The target was a polymerase nucleotidyl transferase domain-containing protein.

Target sequence: METTDRIYSARAAYAALLESSLKRVVTVLSGLEGIKRISLVGSYARGRADLFTDLDILVVMDTDLSFIDRLRMLYPLLALPVDLDLLCYTPGELERMQDRPFIKHLRREEVVLYETSTS

Starting binder sequence: MRRERAEKLLDILKDIMEMNEDISIEAQIFAQEIAKRLYRMISRGEDISEESLKEVVKEFLEEFREEIR

Modelled complex:
């Protein structure tokens, strides 16, 4: 087995791991109360440029939890075999920040994975 | 002890962020990075030393102080 074949097999295994991890994120998070949207976004945040090693997930949720408590709740639920970057905002927070360049960039690159239509 | 120390750090970060309603996006991203690092260490069963915790807190306080001036 040549080194090139081992690298190709490792990449294919990692891609499958990413795909299964995305399905798990949606399955777990969509069951939470208050979830409005779950999206894949680029790993582009101030000072971050590596898009190929982490899952970058935007979660939009109605919640009274603080920013830190949202992360405290979400990260343990997602014991994934890949690194996970989570940002969790309420709809009101996103509306207030809608003109910030960072938020505009997130929305431009957003790929919606789940969105509730609950009224 | 290592999980308890990580949770204590998160409580400190929460208190600091709740003292200021207008937390910048940069501070939010930094807090997310700290939380990610802490939960990754917990999930891997890594020991979190007091020096590592102090360094993470120091980085956050320096970043947060610059944001709020």
């Amino acid at each position: 087995m040549e080194t090139t074949d081992r690298i190709y097999s490792a990449r294919a295994a990692y891609a499958a791991l990413l795909e299964s991890s995305l399905k798990r994120v949606v399955t777990v998070l969509s069951g939470l109360e208050g979830i409005k949207r779950i999206s894949l976004v680029g790993s582009y945040a101030r000072g971050r440029a590596d898009l190929f090693t982490d899952l970058d997930i935007l979660v939009v949720m109605d919640t009274d939890l603080s920013f830190i408590d949202r992360l405290r709740m979400l990260y343990p639920l997602l014991a994934l075999p890949v690194d996970l970057d989570l940002l969790c905002y309420t709809p009101g927070e996103l509306e207030r920040m809608q003109d910030r360049p960072f938020i505009k960039h997130l929305r431009r690159e957003e790929v919606v994975l789940y969105e509730t239509s609950t009224s | 002890m290592r999980r308890e120390r990580a949770e204590k750090l998160l409580d400190i970060l929460k208190d600091i962020m709740e003292m200021n309603e207008d937390i910048s996006i940069e501070a939010q991203i930094f807090a997310q990075e700290i939380a990610k690092r802490l939960y990754r260490m917990i999930s891997r069963g890594e020991d979190i030393s007091e020096e590592s915790l102090k360094e993470v807190v120091k980085e956050f306080l320096e970043e947060f102080r610059e944001e709020i001036r």

All structures and binding outcomes described here were predicted by computation, and none was measured experimentally.

## Positions 14, 18 and 35

The first variant put threonine in place of the binder's Lys14, tyrosine in place of Glu18 and asparagine in place of Ala35. Its affinity was estimated to be lower than that of the starting design, and it could not be placed reliably on the target. On the first helix, Lys14 had formed a salt bridge with target Asp69, and Glu18 had rested against target Ser66. On the second, Ala35 had touched target Leu71. Losing a charge pair or setting an amide against leucine could each have been costly.

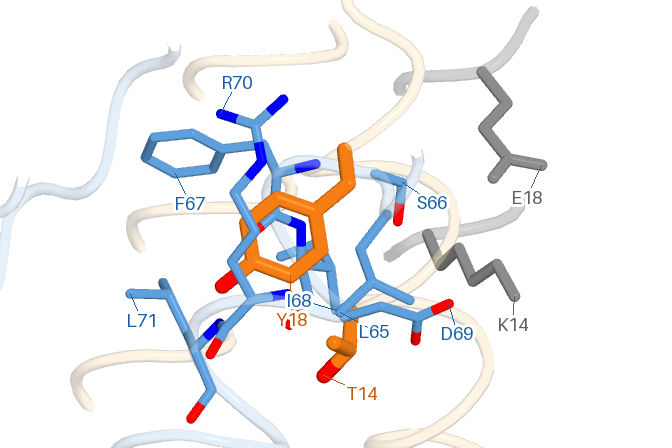
Tyr18 and Thr14, overlaid on the earlier pose near target Ser66, Ile68 and Asp69, with old side chains gray, new ones orange and target residues blue. These views use one predicted model apiece and draw its polar contacts as dashes; only those that persist from model to model count as bonds in the text.

## Position 28

With leucine in place of Gln28, on the second helix, predicted recognition was poorer than in the working design, still the starting sequence. Glutamine had lain against target Phe67 while hydrogen-bonding to target Tyr89. No dependable pose emerged for the variant, but leucine cannot form that bond, a plausible source of the loss.

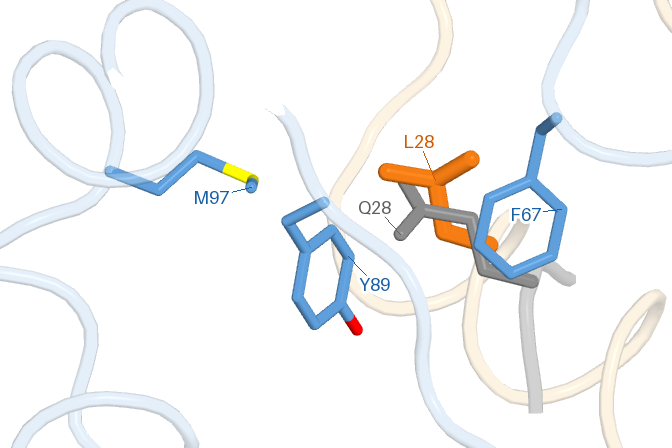
Leucine in place of Gln28, with target Phe67, Tyr89 and Met97.

## Positions 17, 33 and 35

With valine in place of Met17 and tyrosines in place of Glu33 and Ala35, expected affinity stayed about level, although the binder adopted a different pose. Val17, on the first helix, kept target Phe67 but lost Ile68, which Tyr35 now reached along with Leu71. Tyr33, on the second helix, met target Phe102 and removed a negative charge from beside target Asp85. Gains and losses may have cancelled, and the mutations were not kept.

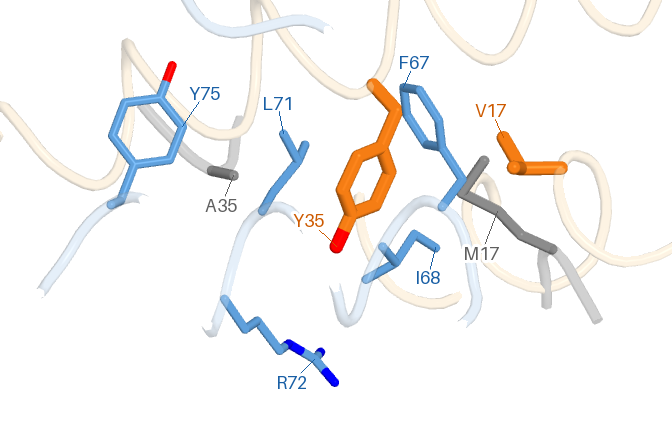
Val17 and Tyr35, with target Phe67, Ile68 and Leu71.

## Position 36

With histidine in place of Lys36, affinity probably sank below that of the working design. This second-helix lysine had formed salt bridges with target Asp54 and Asp85 and leaned on target Tyr75. The variant's pose was uncertain, but histidine, shorter and mostly uncharged at neutral pH, seemed a poor substitute among acidic groups.

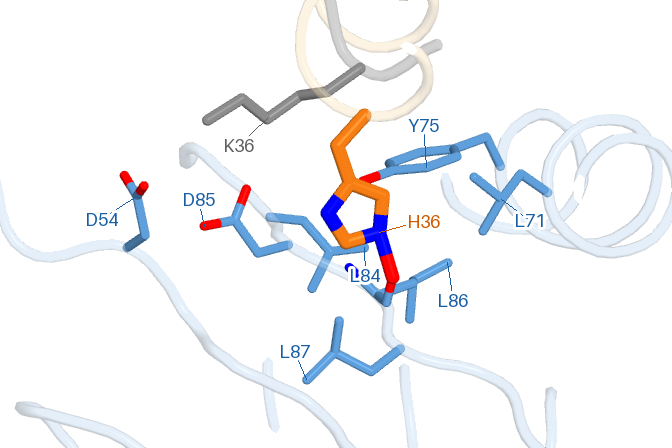
Histidine in place of Lys36, with target Asp54, Tyr75 and Asp85.

## Positions 28 and 29

Arginine in place of Gln28, with phenylalanine in place of Ile29, was expected to weaken the complex. No reliable arrangement was found. Arginine may have been too long to reproduce glutamine's hydrogen bond to target Tyr89, while the new ring changed the shape that had faced target Phe102. Their effects could not be separated.

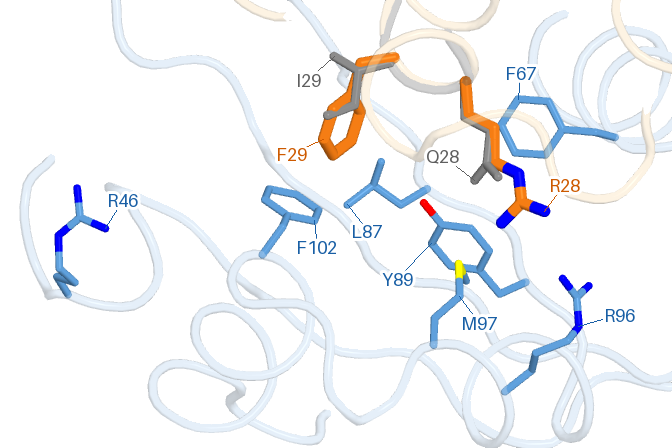
Arg28 and Phe29, with target Phe67, Tyr89 and Phe102.

## Positions 33 and 59

The next variant had lysine in place of Glu33 and alanine in place of Glu59. Its affinity was estimated to be higher, and it became the working design. Glu33 had sat near the like charge of target Asp85, whereas lysine formed a salt bridge with it. Binder Gln32 also gained a hydrogen bond to Asp85, and Lys36 reached target Leu84. Position 59, on the third helix, had no steady contact, so the charge reversal was the likelier cause, though it was not tested alone.

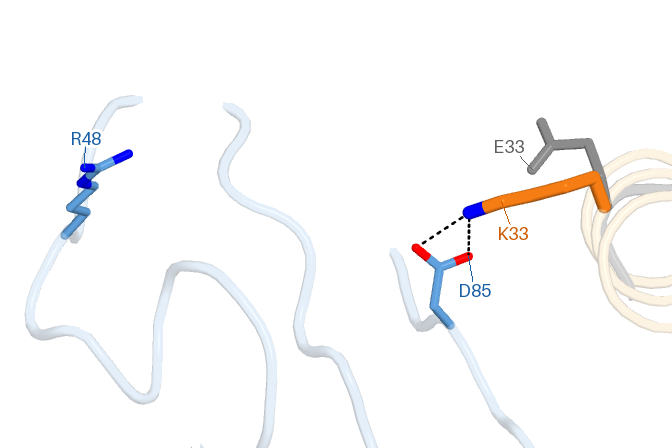
Lysine in place of Glu33, with target Arg48 and Asp85.

## Positions 22, 25 and 39

With histidine in place of Asp22, proline in place of Ile25 and phenylalanine in place of Tyr39, predicted recognition improved, and all were carried forward. Loop residue 22 stayed clear of the target. Pro25 kept isoleucine's contacts with target Met97, Arg100, Phe102 and Ile103, and sat at the start of the second helix, where proline is readily accommodated. Further along, Phe39 retained target Arg72 and Tyr75 but exchanged Pro76 for Leu71. Binder Lys36 switched from target Asp54 to Asp83. No single mutation could be credited.

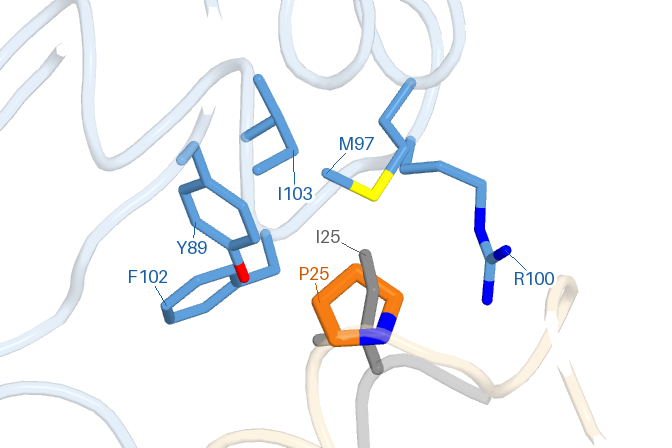
Proline in place of Ile25, with target Met97, Arg100, Phe102 and Ile103.

## Positions 11, 36 and 39

With tyrosines in place of Asp11 and Lys36 and leucine in place of Phe39, expected affinity fell sharply, and no credible pose remained. Asp11, on the first helix, had paired with target Arg72, and Lys36 with target Asp83 and Asp85. Neutral rings could replace neither attraction, and leucine offered less surface than Phe39 had spread across target Leu71, Arg72 and Tyr75. Any of these changes might have contributed.

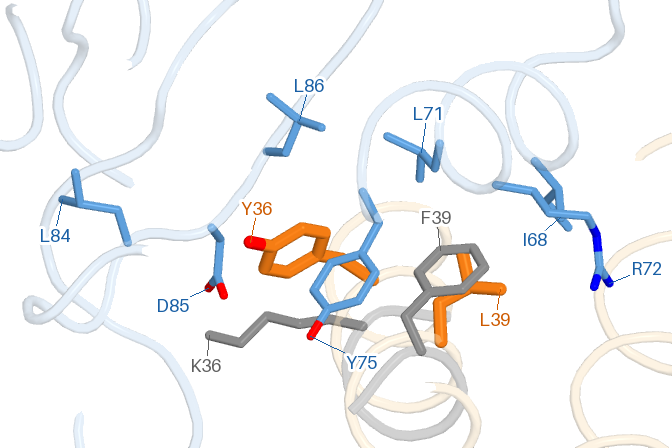
Tyr36 and Leu39, with target Leu71, Arg72, Tyr75 and Asp85.

## Positions 18, 24 and 25

This variant carried tryptophan in place of Glu18, glutamine in place of Ser24 and leucine in place of Pro25. Its affinity probably dropped far below that of the working design, and its placement was uncertain. Glu18 had touched target Ser66, loop residue Ser24 had grazed target Arg100, and Pro25 had nestled by target Phe102. Serine followed by proline often stabilizes the start of a helix, so the mutations may have disturbed the binder's shape as well as its fit.

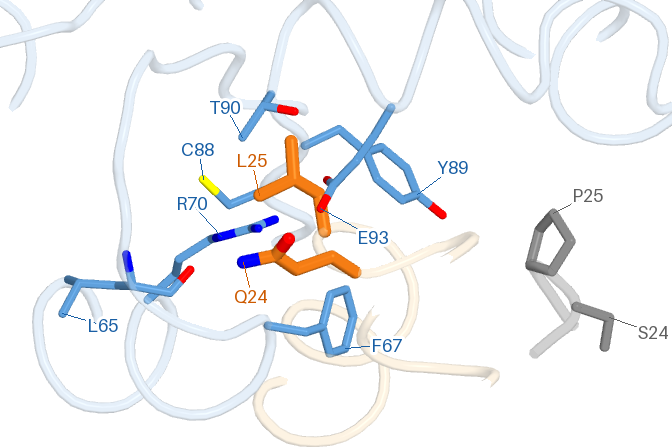
Leu25 and Gln24, overlaid on the earlier pose, with target Phe67, Tyr89 and Glu93.

## Positions 10, 36 and 39

Alanine in place of Leu10, glutamine in place of Lys36 and tryptophan in place of Phe39 were together expected to weaken the complex greatly. No trustworthy pose was obtained. Leu10, on the first helix, and Phe39 had both lain against target Arg72, and one shrank while the other grew. Glutamine again removed the charge facing target Asp83 and Asp85, a possible contributor in keeping with the histidine result.

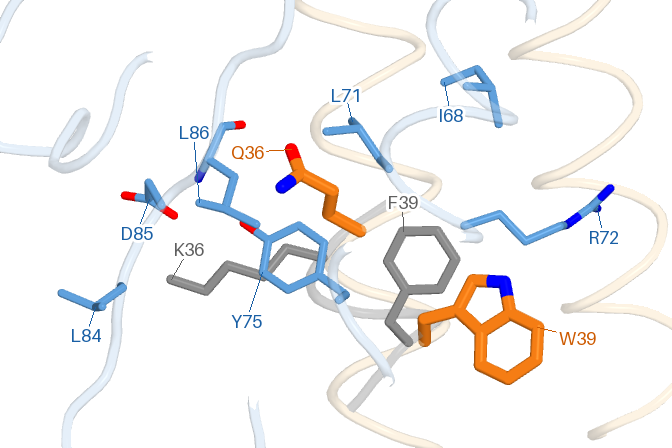
Trp39 and Gln36, overlaid on the earlier pose, with target Leu71, Arg72, Tyr75 and Asp85.

## Position 56

With alanine in place of Val56, affinity was estimated to be lower than that of the working design. Neither third-helix residue made steady contact with the target, so the interface offered no explanation. The smaller side chain may have loosened the binder's own packing.

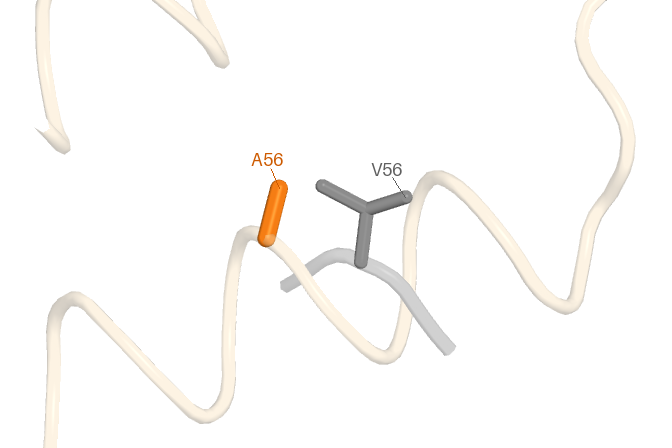
Alanine in place of Val56, with no target residue near enough to be drawn.

## Position 40

With lysine in place of Arg40, predicted recognition improved, and the mutation was retained. Both residues formed a salt bridge from the second helix to target Asp83. Elsewhere, binder Leu10 regained an earlier contact with target Ile68, while Pro25 lost target Ile103. The binder may have settled a little differently, but the contacts did not clearly account for the gain.

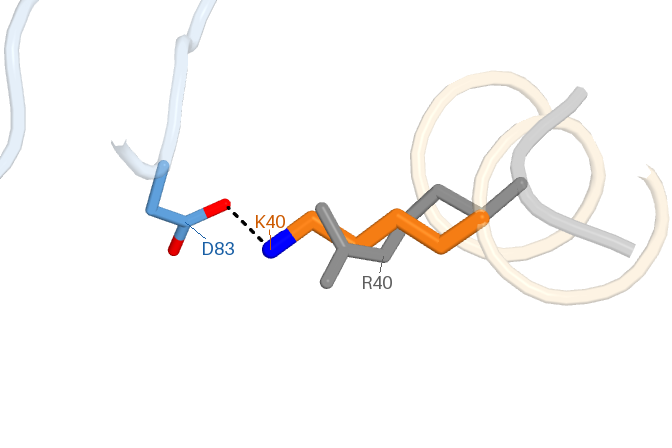
Lysine in place of Arg40, with target Asp83.

## Positions 17, 29 and 32

With leucine in place of Met17, tyrosine in place of Ile29 and methionine in place of Gln32, expected affinity increased, giving a new working design. Leu17 preserved the contacts with target Phe67 and Ile68. Tyr29 kept target Phe102, reached Leu87 and hydrogen-bonded to Asp85. Met32 gave up glutamine's hydrogen bonds to target Tyr75 and the Leu86 backbone, and lay against Phe67, Leu71 and Asp85. Binder Glu26 also came to touch target Phe102. Broader nonpolar contact and the new hydrogen bond may have outweighed the losses, though the credit belonged to the set.

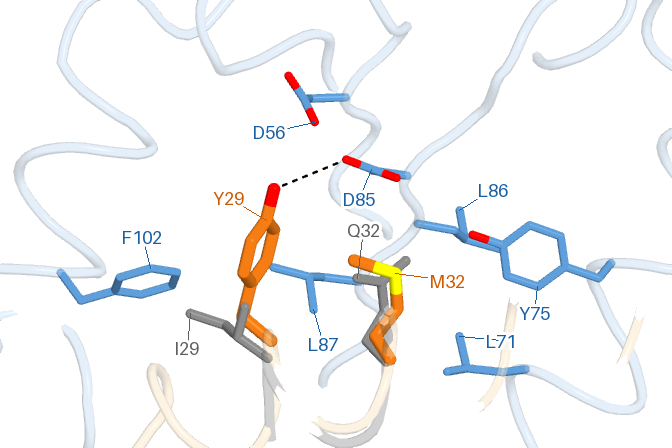
Met32 and Tyr29, with target Leu71, Asp85, Leu87 and Phe102.

## Positions 10, 13 and 39

With phenylalanine in place of Leu10, valine in place of Leu13 and tyrosine in place of Phe39, affinity probably sank far below that of the working design. On the first helix, Phe10 still met target Arg72 and Val13 still met target Ile68, but binder Leu17 lost target Phe67. Tyr39 kept target Tyr75 and traded Leu71 and Arg72 for Pro76. Both helices appeared to sit less snugly against the target.

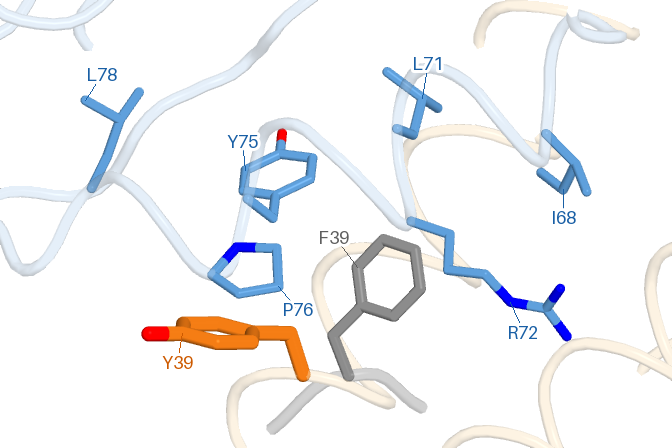
Tyrosine in place of Phe39, with target Leu71, Arg72, Tyr75 and Pro76.

## Position 38

Glycine in place of Leu38 was expected to strengthen the complex, and it was carried forward. This second-helix position had no steady target contact before or after, but binder Lys33 gained a salt bridge with target Asp54. A small adjustment of the helix might have allowed this. Glycine usually destabilizes helices, however, so the explanation remained tentative.

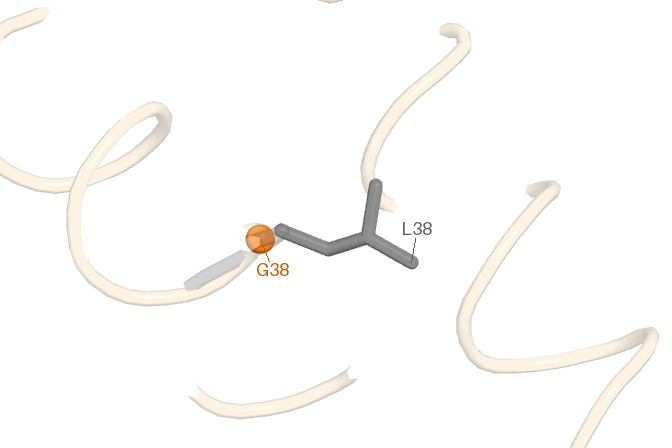
Glycine in place of Leu38, with no target residue close enough to be shown.

## Position 39

With tyrosine in place of Phe39 as the only mutation, affinity was estimated to be lower than that of the working design. The ring again left target Leu71 and Arg72 for Pro76, keeping Tyr75. Binder Glu7 lost a backbone hydrogen bond with target Arg72, although Leu10 and Met32 picked up target Ile68 and Leu87, respectively. The hydroxyl apparently kept the ring from its better seat, suggesting that phenylalanine had contributed to the earlier gain that introduced it.

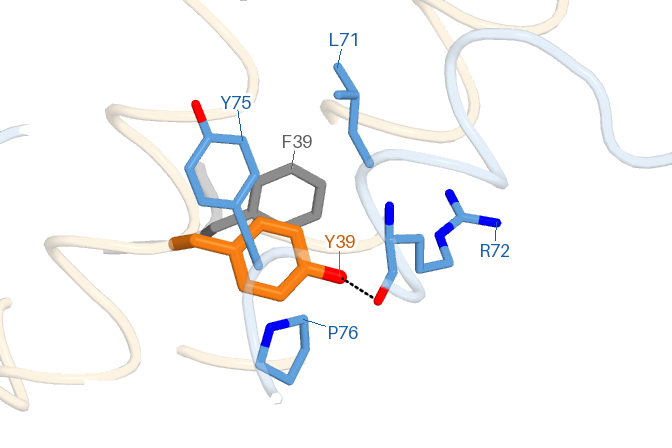
Tyr39 as a single mutation, with target Leu71, Arg72, Tyr75 and Pro76.

## Position 68

With leucine in place of the binder's own Ile68, predicted recognition was about equal to that of the working design, which was left unchanged. This residue lay in the binder's tail and had no lasting target contact in either form. Binder Lys14 moved away from the like charge of target Arg72, with no evident benefit.

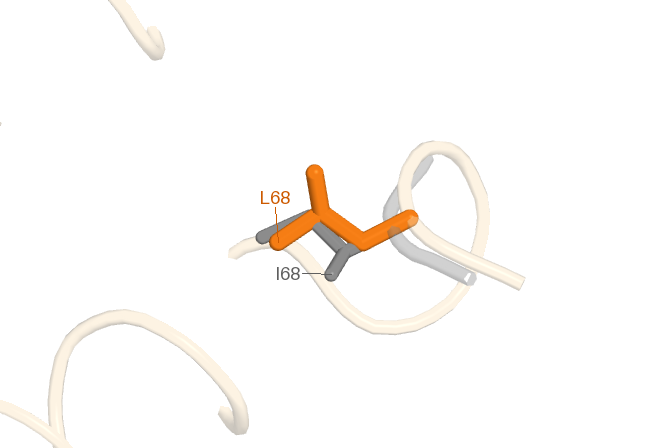
Leucine in place of binder Ile68, with no target residue within drawing range.

## Positions 21 and 28

With glycine in place of Glu21 and leucine in place of Gln28, expected affinity decreased steeply. Loop position 21 made no steady contact. Leu28 touched target Phe67 and Tyr89 but could not hydrogen-bond to the latter. Binder Tyr29 also lost its bond to target Asp85, and Lys33 its salt bridge to target Asp54. This agreed with the earlier result for leucine alone, though a more flexible loop may have added to the cost.

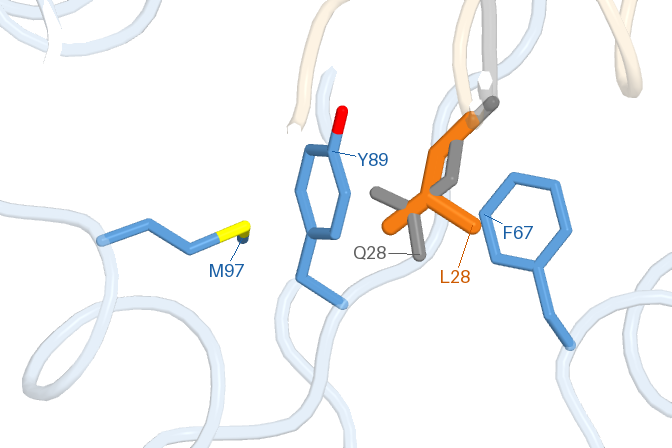
Leucine in place of Gln28, alongside target Phe67, Tyr89 and Met97.

## Positions 12, 58 and 66

With arginine in place of Ile12, glutamate in place of Lys58 and arginine in place of Glu66, affinity probably fell far below that of the working design. Position 12, on the first helix, and the other two, on the third, had no steady target contacts. Binder Lys33 lost its salt bridge with target Asp54, which hardly explained so large a drop. Altered packing or charge pairing within the binder may have been responsible.

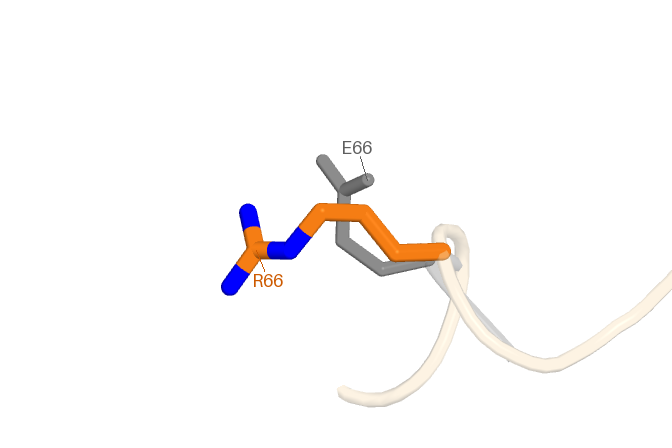
Arginine in place of binder Glu66, with no target residue near enough to appear.

## The design and its target

The best design overall was the one that acquired Gly38. It also carried Leu17, His22, Pro25, Tyr29, Met32, Lys33, Phe39, Lys40 and Ala59. Its interface was modelled with confidence, and its predicted binding was far better than that of the starting design.

Final binder sequence: MRRERAEKLLDILKDILEMNEHISPEAQYFAMKIAKRGFKMISRGEDISEESLKEVVKAFLEEFREEIR

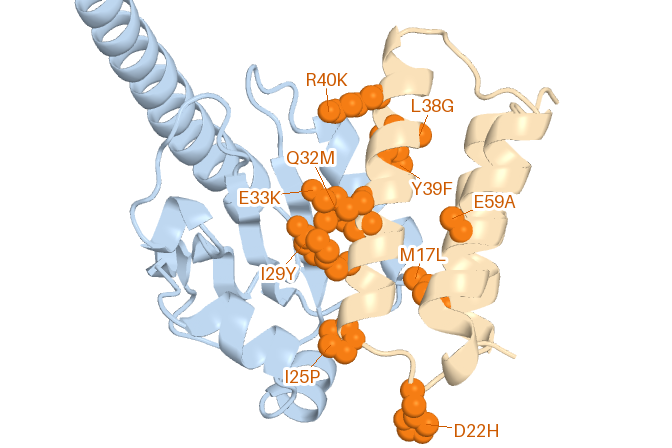
The whole final complex, with the target pale blue, the binder pale orange and side chains that differ from the start as orange spheres.

The predictions favored a binder whose first two helices combined nonpolar packing with matching charges. Binder Leu13, Leu17 and Met32 covered the target's hydrophobic patch of Phe67, Ile68 and Leu71, while Pro25 and Tyr29 met the region around target Phe102. Several of these arrived in groups, leaving their individual worth uncertain. Single mutations gave firmer support to phenylalanine at 39, against target Leu71, Arg72 and Tyr75, and to glutamine at 28, hydrogen-bonded to target Tyr89.

The target's acidic group of Asp54, Asp83 and Asp85 was best served by lysines at binder positions 33, 36 and 40. On the first helix, acidic Glu7 and Asp11 paired with target Arg72, and Lys14 with target Asp69, although none was tested alone.

The predictions argued against removing the positive charge at 36, replacing the amide at 28 or adding a hydroxyl at 39, and probably against an acid at 33. They also favored keeping Val56 and treating other positions outside the interface with care, since mutations there moved computed affinity in both directions.